Minibinder design against a KilA-N domain-containing protein

The target was a KilA-N domain-containing protein from Enterobacteriaceae.

Target sequence: MNNLMVIDGIEVRRDAYGRYSLNDLHRAAGSLDKHKPAFWLRNEQTERLISELQICNSVNIEPVNVIRGGNNQGTYVCKELVYAYAMWIPELLKLLDTVH

Starting binder sequence: MSELERKVDKLAELLDIIENTNNYEELPSLQRQIFFVIFQLFDIIEEGPEETGLSEEEFEREKRKLKKLLRKGAKLLRKKWKEARKARKAAAQ

Co-folded model of the target and the binder:
């Protein structure tokens, strides 16, 4: 139902609560090792943003969910974090500019 | 003024605040506000021009403004967090 997100023809998977696959975003951006989601998630900038989202999230959906195992394993994030990751990767930011 | 135009102006305002601040403790909160406004902007754009009340020309103009702001924001956030880390390291020594 919540769609999006399609970036340059690549559909970004969602988990059961509508969070977005960072692994699909990484693939859409060209899969460069320097852009691995795990590296980004350990940045102080990212950790502080996640903390702010947790504090301000009055309803409950954690900003980050890790699915282990299976065809859909990976890290899924709320939409604010999708845009934060996209702005960290120049290649992906260019793709967001062409949406629509 | 449409919601789209107001939100584009809000994003520009937040980027100006980050550009001019030396208070690095406020970066996490400002960054969250920036990404929340960006999220709202893409939701508005996804609904299309008729929901905004703007002409197609005006809608496309606001999309162009947003594109410029995203590029500026990406560079500015990298710069400000680098400055913040440098200032923190200097204070710890």
């Amino acid at each position: 139902m919540n769609n999006l997100m399609v970036i340059d023809g690549i559909e970004v998977r969602r988990d059961a609560y509508g969070r977005y696959s960072l692994n699909d975003l990484h693939r859409a951006a060209g899969s460069l090792d320097k852009h691995k989601p795990a590296f980004w998630l350990r940045n102080e900038q990212t950790e502080r943003l996640i903390s702010e989202l947790q504090i301000c999230n009055s309803v409950n959906i954690e900003p980050v969910n890790v699915i282990r195992g299976g065809n859909n394993q990976g890290t899924y994030v709320c939409k604010e974090l999708v845009y934060a990751y996209a702005m960290w990767i120049p290649e992906l930011l260019k793709l967001l500019d062409t949406v629509h | 003024m449409s919601e789209l135009e107001r939100k584009v102006d809000k994003l520009a305002e937040l980027l100006d605040i980050i550009e001019n601040t030396n208070n690095y403790e406020e970066l996490p909160s400002l960054q969250r506000q920036i990404f929340f406004v960006i999220f709202q902007l893409f939701d508005i754009i996804e609904e299309g021009p008729e929901e905004t009340g703007l002409s197609e020309e005006e809608f496309e103009r606001e999309k162009r403004k947003l594109k410029k702001l995203l590029r500026k924001g990406a560079k500015l956030l990298r710069k400000k967090w680098k400055e913040a880390r440098k200032a923190r390291k200097a204070a710890a020594q």

Every structure and binding outcome here came from prediction, and nothing was measured.

Round 1 made the replacements F36Y/L77R in the starting binder, which served as the first reference. F36, on binder helix 2, lay against target E80, and L77, on helix 3, grazed target Q45 and M87. The variant was predicted to be a much weaker binder than the reference. It had no reliable placement on the target, so contacts could not explain the result.

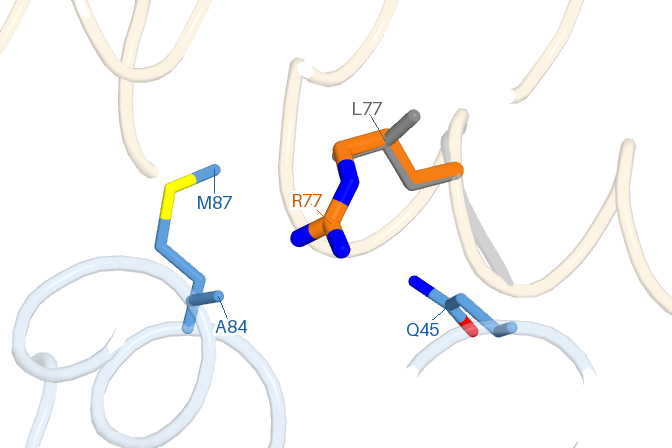
L77R near target Q45, A84 and M87, overlaid on the earlier pose, with the old side chain gray, the new one orange and the target's residues blue. In every panel, a dashed line is a polar contact in that particular model; the description keeps to bonds found in a majority of the models.

Round 2 tried R32A/E46I on helix 2. R32 formed a salt bridge with target E52 and lay along L49, L53 and C56, while E46 only brushed target H100. In simulations, the variant was predicted to bind about as favorably as the reference, which was retained. A32 kept only a contact with E52, and I46 settled against target M5 and V6. Either the changes offset each other or neither mattered much.

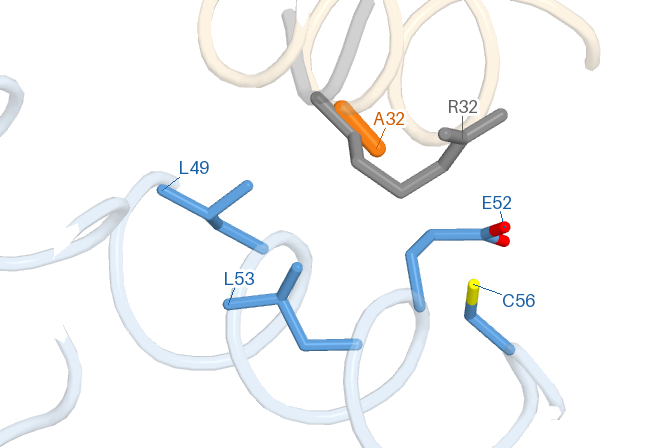
R32A beside target L49, E52, L53 and C56.

Round 3 tried D43W/W81D. D43, on helix 2, paired with target K79, and W81, on helix 3, rested against target E44, Q45 and R48. Afterward, the binder was predicted to hold the target far more loosely than the reference did. No dependable pose emerged. Losing the charge pair or the broad aromatic surface could each have been responsible.

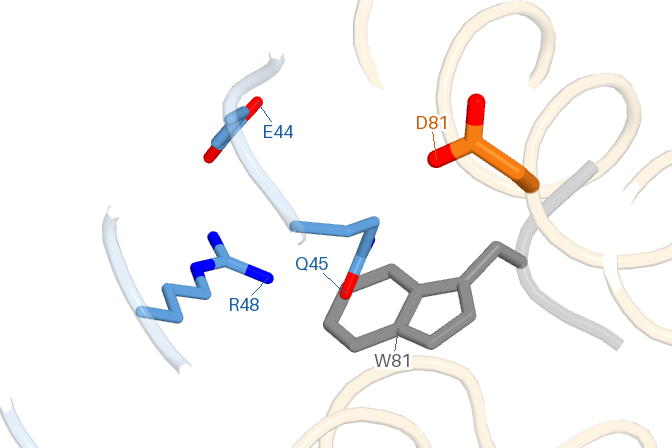
W81D beside target E44, Q45 and R48.

Round 4 tried F36R alone, replacing the ring that lay against target E80. Binding was expected to strengthen, and the variant became the reference. R36 formed a salt bridge with E80, suggesting that a positive side chain suited this acidic spot better than a nonpolar ring.

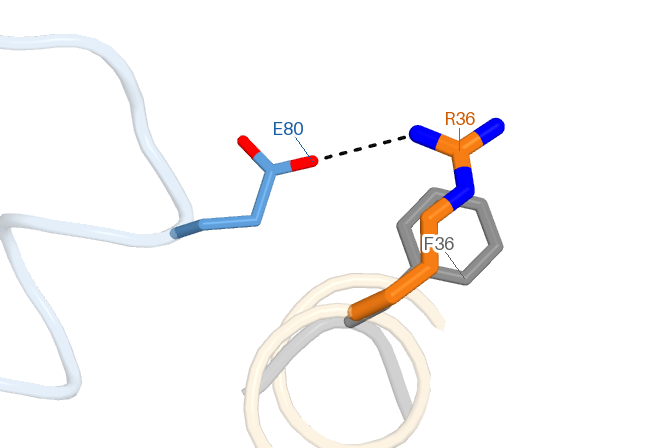
F36R beside target E80.

Round 5 tried R32E/D43Q. R32 lay against target E52, L53 and C56, and D43 paired with target K79. The variant was a far weaker binder than the reference in the prediction. E32 sat near the like charge of E52, Q43 hardly reached K79, and binder R36 lost its bridge to E80. Binder E46 paired with K79 instead, apparently without making up the loss. The two replacements' effects could not be separated.

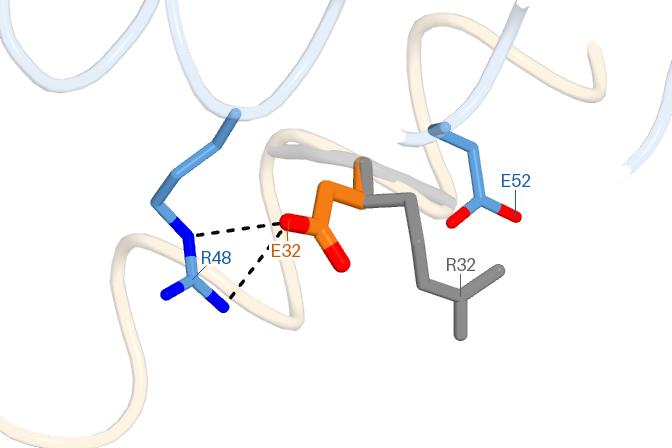
R32E near target R48 and E52, with the old binder overlaid on the new pose.

Round 6 tried R88H on helix 3. R88 formed a salt bridge with target E44, although it also sat near the positive target R48. In simulations, the variant was computed to bind much less favorably than the reference. H88 made no lasting contact, and binder P28 lost touch with target E52. Histidine, shorter and mostly uncharged, probably could not secure this end of the interface.

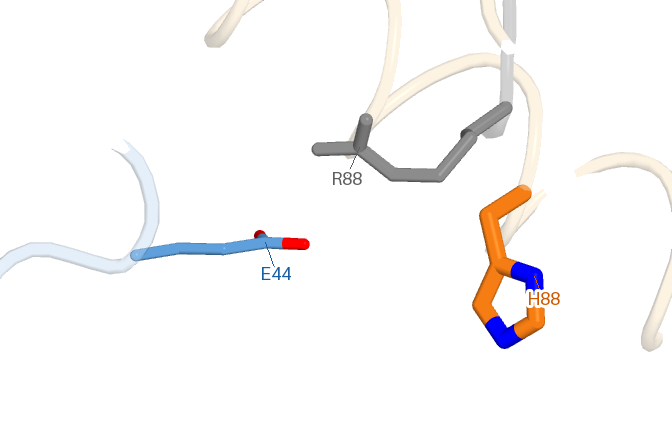
R88H near target E44.

Round 7 tried P28Y/E46Q. P28, on helix 2, sat against target R48 and E52, while E46 had no stable partner. The modelled binder held on far more loosely than the reference. Y28 kept only R48, and Q46 skimmed target Y83, V99 and H100. The binder shifted, with R32 leaving target L53 and C56 and F35 leaving E80. The bulky tyrosine may have fitted poorly, though it was not tested alone.

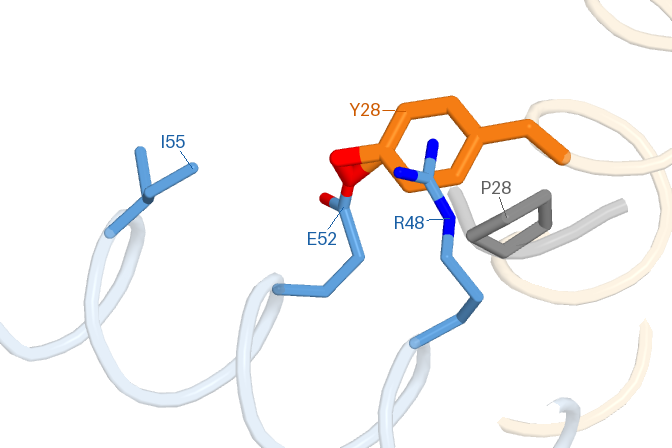
P28Y near target R48, E52 and I55.

Round 8 tried P28G, removing the ring that met target R48 and E52. Binding was expected to weaken sharply relative to the reference. G28 had no consistent contact, and although binder Y24 reached R48, F35 came away from target E80 and Y83. Proline's compact, rigid ring probably helped seat helix 2.

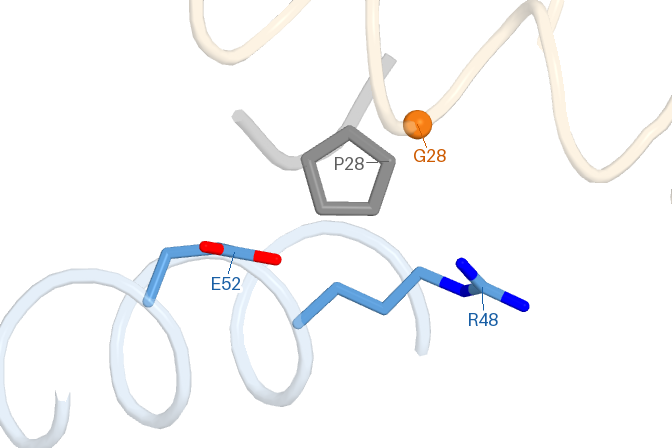
P28G near target R48 and E52.

Round 9 tried D43A/K63G. D43 paired with target K79, and K63, on helix 3, just reached target H100. The variant was predicted to be a much weaker binder than the reference. Neither new residue engaged the target. Every variant lacking D43 had fared badly, which suggested that its salt bridge mattered, but each had carried a second replacement.

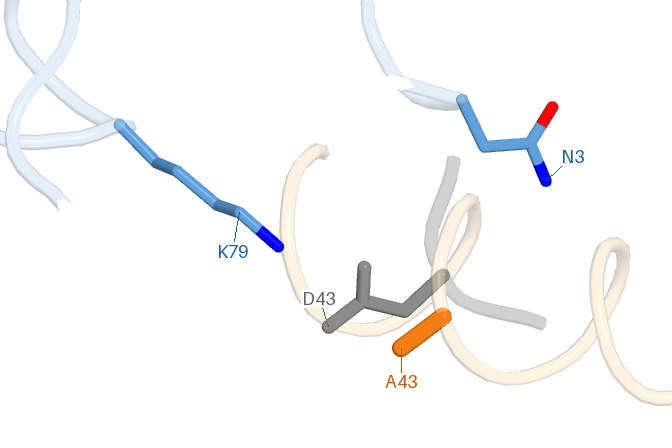
D43A near target N3 and K79.

Round 10 tried F35W/K67T. F35, on helix 2, nestled among target L49, E80, Y83, A84 and M87, and K67, on helix 3, lay against target D97. In simulations, the variant was predicted to bind less favorably than the reference. W35 kept L49, A84 and M87, while T67 only grazed target M5. The binder moved, loosening the contacts of its P28 and R32, perhaps to accommodate the larger ring, though K67T could also have contributed.

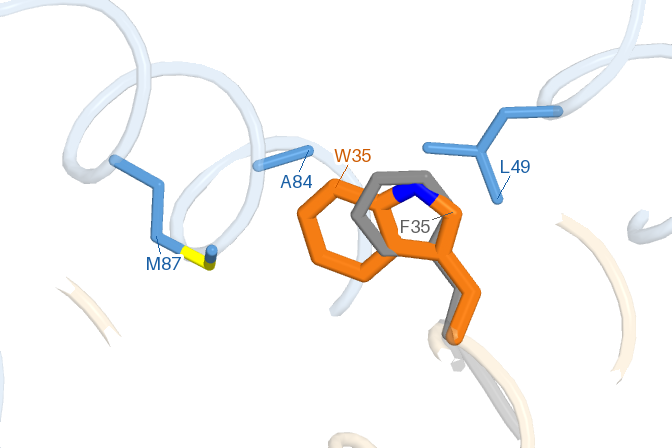
F35W among target L49, A84 and M87, with the old binder overlaid on the new pose.

Round 11 tried R32A/F39A on helix 2. R32 touched target E52, L53 and C56, and F39 lay against target K79, E80 and Y83. Afterward, the binder was predicted to hold on far more tightly than the reference, and both replacements were carried forward. A32 made only faint contacts, while A39 still met K79 and Y83. Binder F42, I45 and E46 gained contacts with target V6, V99 and M5, respectively, although the R36 bridge to E80 was lost. A smaller residue at 39 may have let the helix settle closer, but F39A was not tested alone.

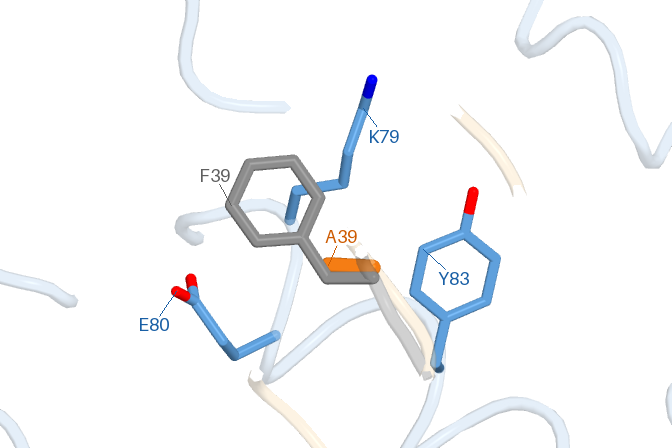
F39A beside target K79, E80 and Y83.

Round 12 tried A32R/R85E. A32 lightly touched target L49, E52 and L53, and R85, on helix 3, brushed target E44. Binding was expected to stay about the same, and the reference stood. R32 regained E52, L53 and C56, including the E52 salt bridge, and binder R36 paired with E80 again. E85 had no stable contact, and binder I45 left target V99. The previous gain therefore did not seem to require alanine at 32.

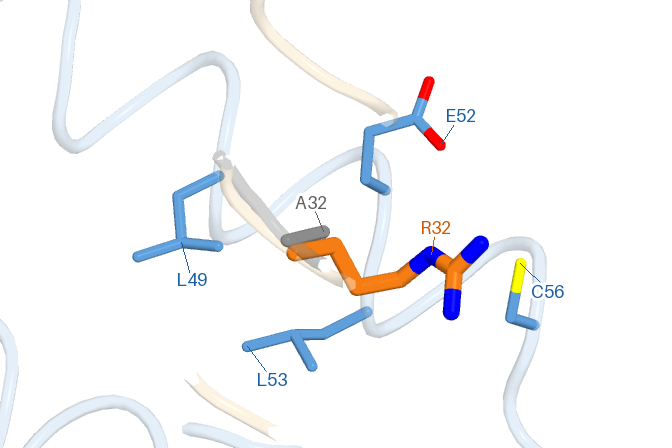
A32R beside target L49, E52, L53 and C56.

Round 13 tried D16E/G48N, on binder helix 1 and in a loop, where neither old residue engaged the target. The variant was about equal to the reference in predicted binding and was not kept. The new residues also stayed clear of the target, which likely explained the result, although binder I45 lost its contact with V99.

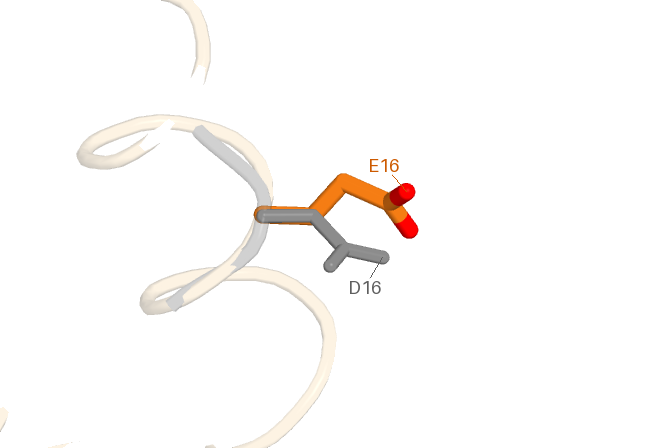
D16E, with no target residue near enough to be drawn.

Round 14 tried A32R/L70V. A32 skimmed target L49, E52 and L53, and L70, on helix 3, rested against target M87 and L96. In simulations, the variant was computed to bind more favorably than the reference, and it became the new reference. R32 and R36 recovered their bridges to target E52 and E80. V70 kept only M87, while binder K67 and R71 gained contacts with target V99 and D97. The shorter valine may have let helix 3 approach more closely, but the gain belonged to the pair.

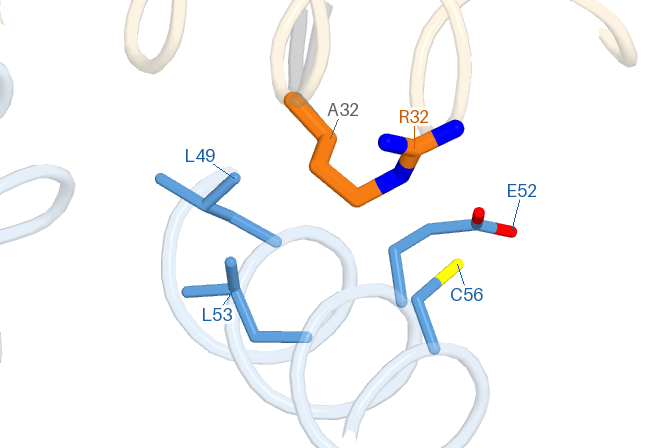
A32R near target L49, E52, L53 and C56.

Round 15 tried P28R/K63Q. P28 sat against target R48 and E52, and K63 grazed target V99 and H100. The modelled binder held on more loosely than the reference. R28 kept both neighbors and added a salt bridge to E52, but Q63 made no lasting contact and binder K67 drew back from V99. The new charge pair may not have compensated for losing proline's shape or the contacts on helix 3.

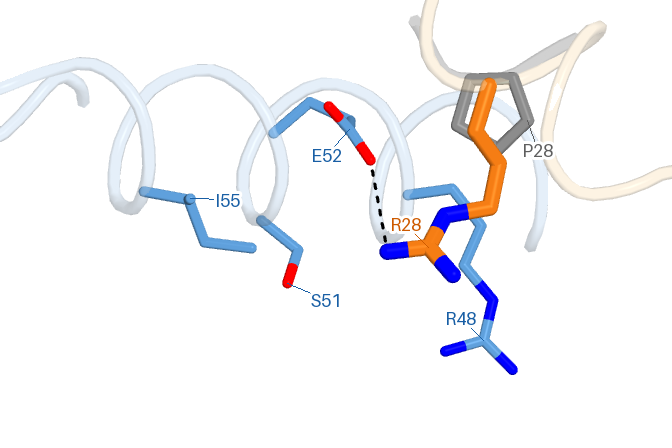
P28R near target R48, S51, E52 and I55.

Round 16 tried F42W/A74G. F42, on helix 2, lay among target V6, Y83 and V99, and A74, on helix 3, met target M87 and L93. Binding was expected to weaken greatly relative to the reference. W42 touched Y83 and H100, and G74 scarcely reached M87. Binder I38 lost M87, A39 lost Y83, and K67 lost a hydrogen bond to the D97 backbone. Added bulk at 42, a missing methyl at 74, or both probably disturbed the nonpolar fit.

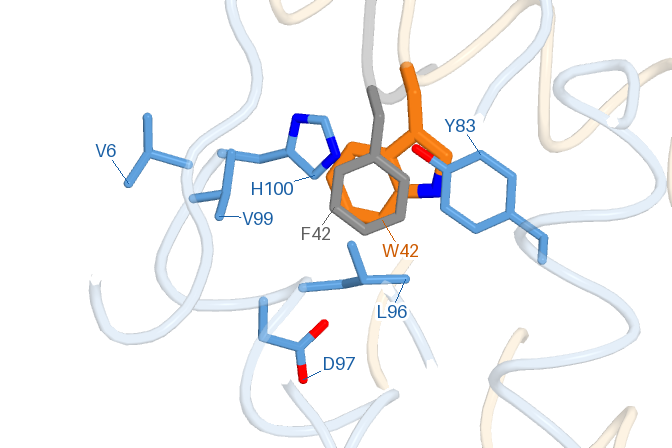
F42W near target V6, Y83, L96, D97, V99 and H100.

Round 17 tried R32E/E46I. R32 paired with target E52 and touched L53 and C56, while E46 lay against target M5 and V6. The variant was predicted to be about as strong a binder as the reference, which was retained. E32 rested against L49, E52 and L53, and I46 kept M5 and V6. Position 32 apparently tolerated even a reversed charge, so repulsion there was an unconvincing explanation for round 5.

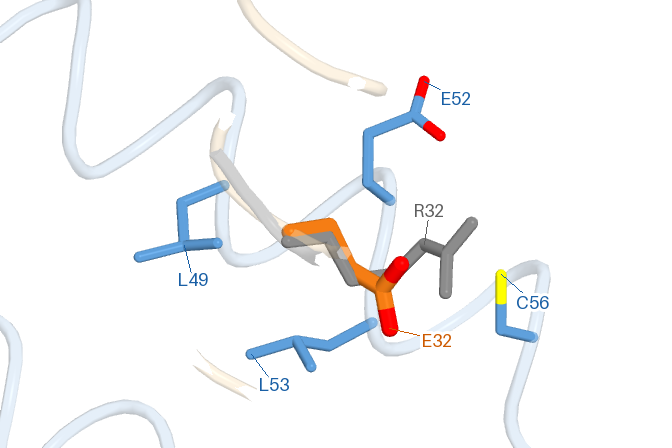
R32E beside target L49, E52, L53 and C56.

Round 18 tried F35W alone, enlarging the ring among target L49, E80, Y83, A84 and M87. In simulations, the variant was predicted to bind far less favorably than the reference. W35 kept the same neighbors, but binder I38 lost M87 and K67 lost D97, despite new contacts from I45 and V70. As in round 10, tryptophan seemed to disturb the fit elsewhere.

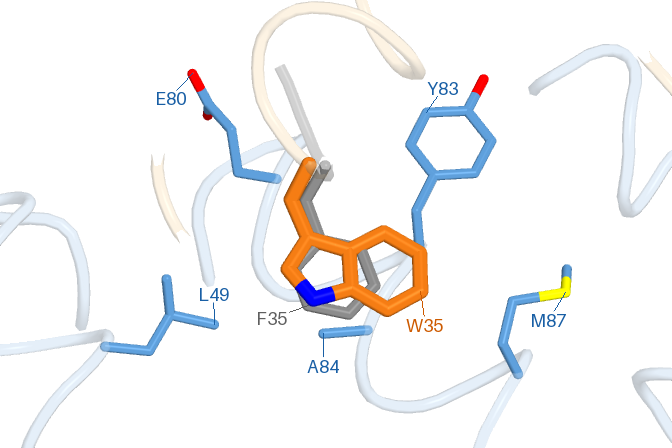
F35W among target L49, E80, Y83, A84 and M87.

The best design was the round 14 variant, which differed from the start by F36R/F39A/L70V. It was predicted to bind far better than the starting binder, with a confidently modelled interface.

Final binder sequence: MSELERKVDKLAELLDIIENTNNYEELPSLQRQIFRVIAQLFDIIEEGPEETGLSEEEFEREKRKLKKLVRKGAKLLRKKWKEARKARKAAAQ

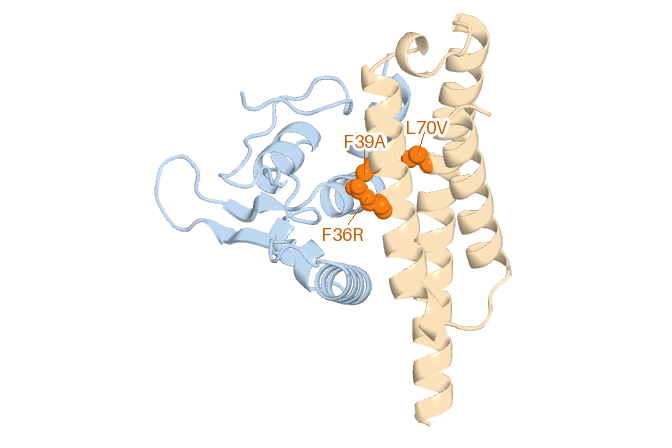
The whole final complex, with the target pale blue, the binder pale orange and the side chains that differ from the start as orange spheres.

Overall, the predictions favored closely fitting nonpolar side chains on binder helices 2 and 3. F35 and I38 covered the target patch around Y83 and M87, F42 reached V6 and V99, and V70 and A74 met M87. Small residues at 39 and 70 accompanied the gains, though neither was tested alone.

Around that center, the predictions favored complementary charges: binder R36 at target E80 and R88 at E44, each supported by a single replacement, and probably D43 at K79. Binder K67 and R71 also met target D97. Near target R48, compact P28 was preferred and aromatic W81 looked worth keeping. Positions 32 and 46 appeared more forgiving. The clearest things to avoid were tryptophan at 35, glycine at 28 and histidine at 88, and paired replacements also cautioned against removing D43, enlarging F42 or trimming A74.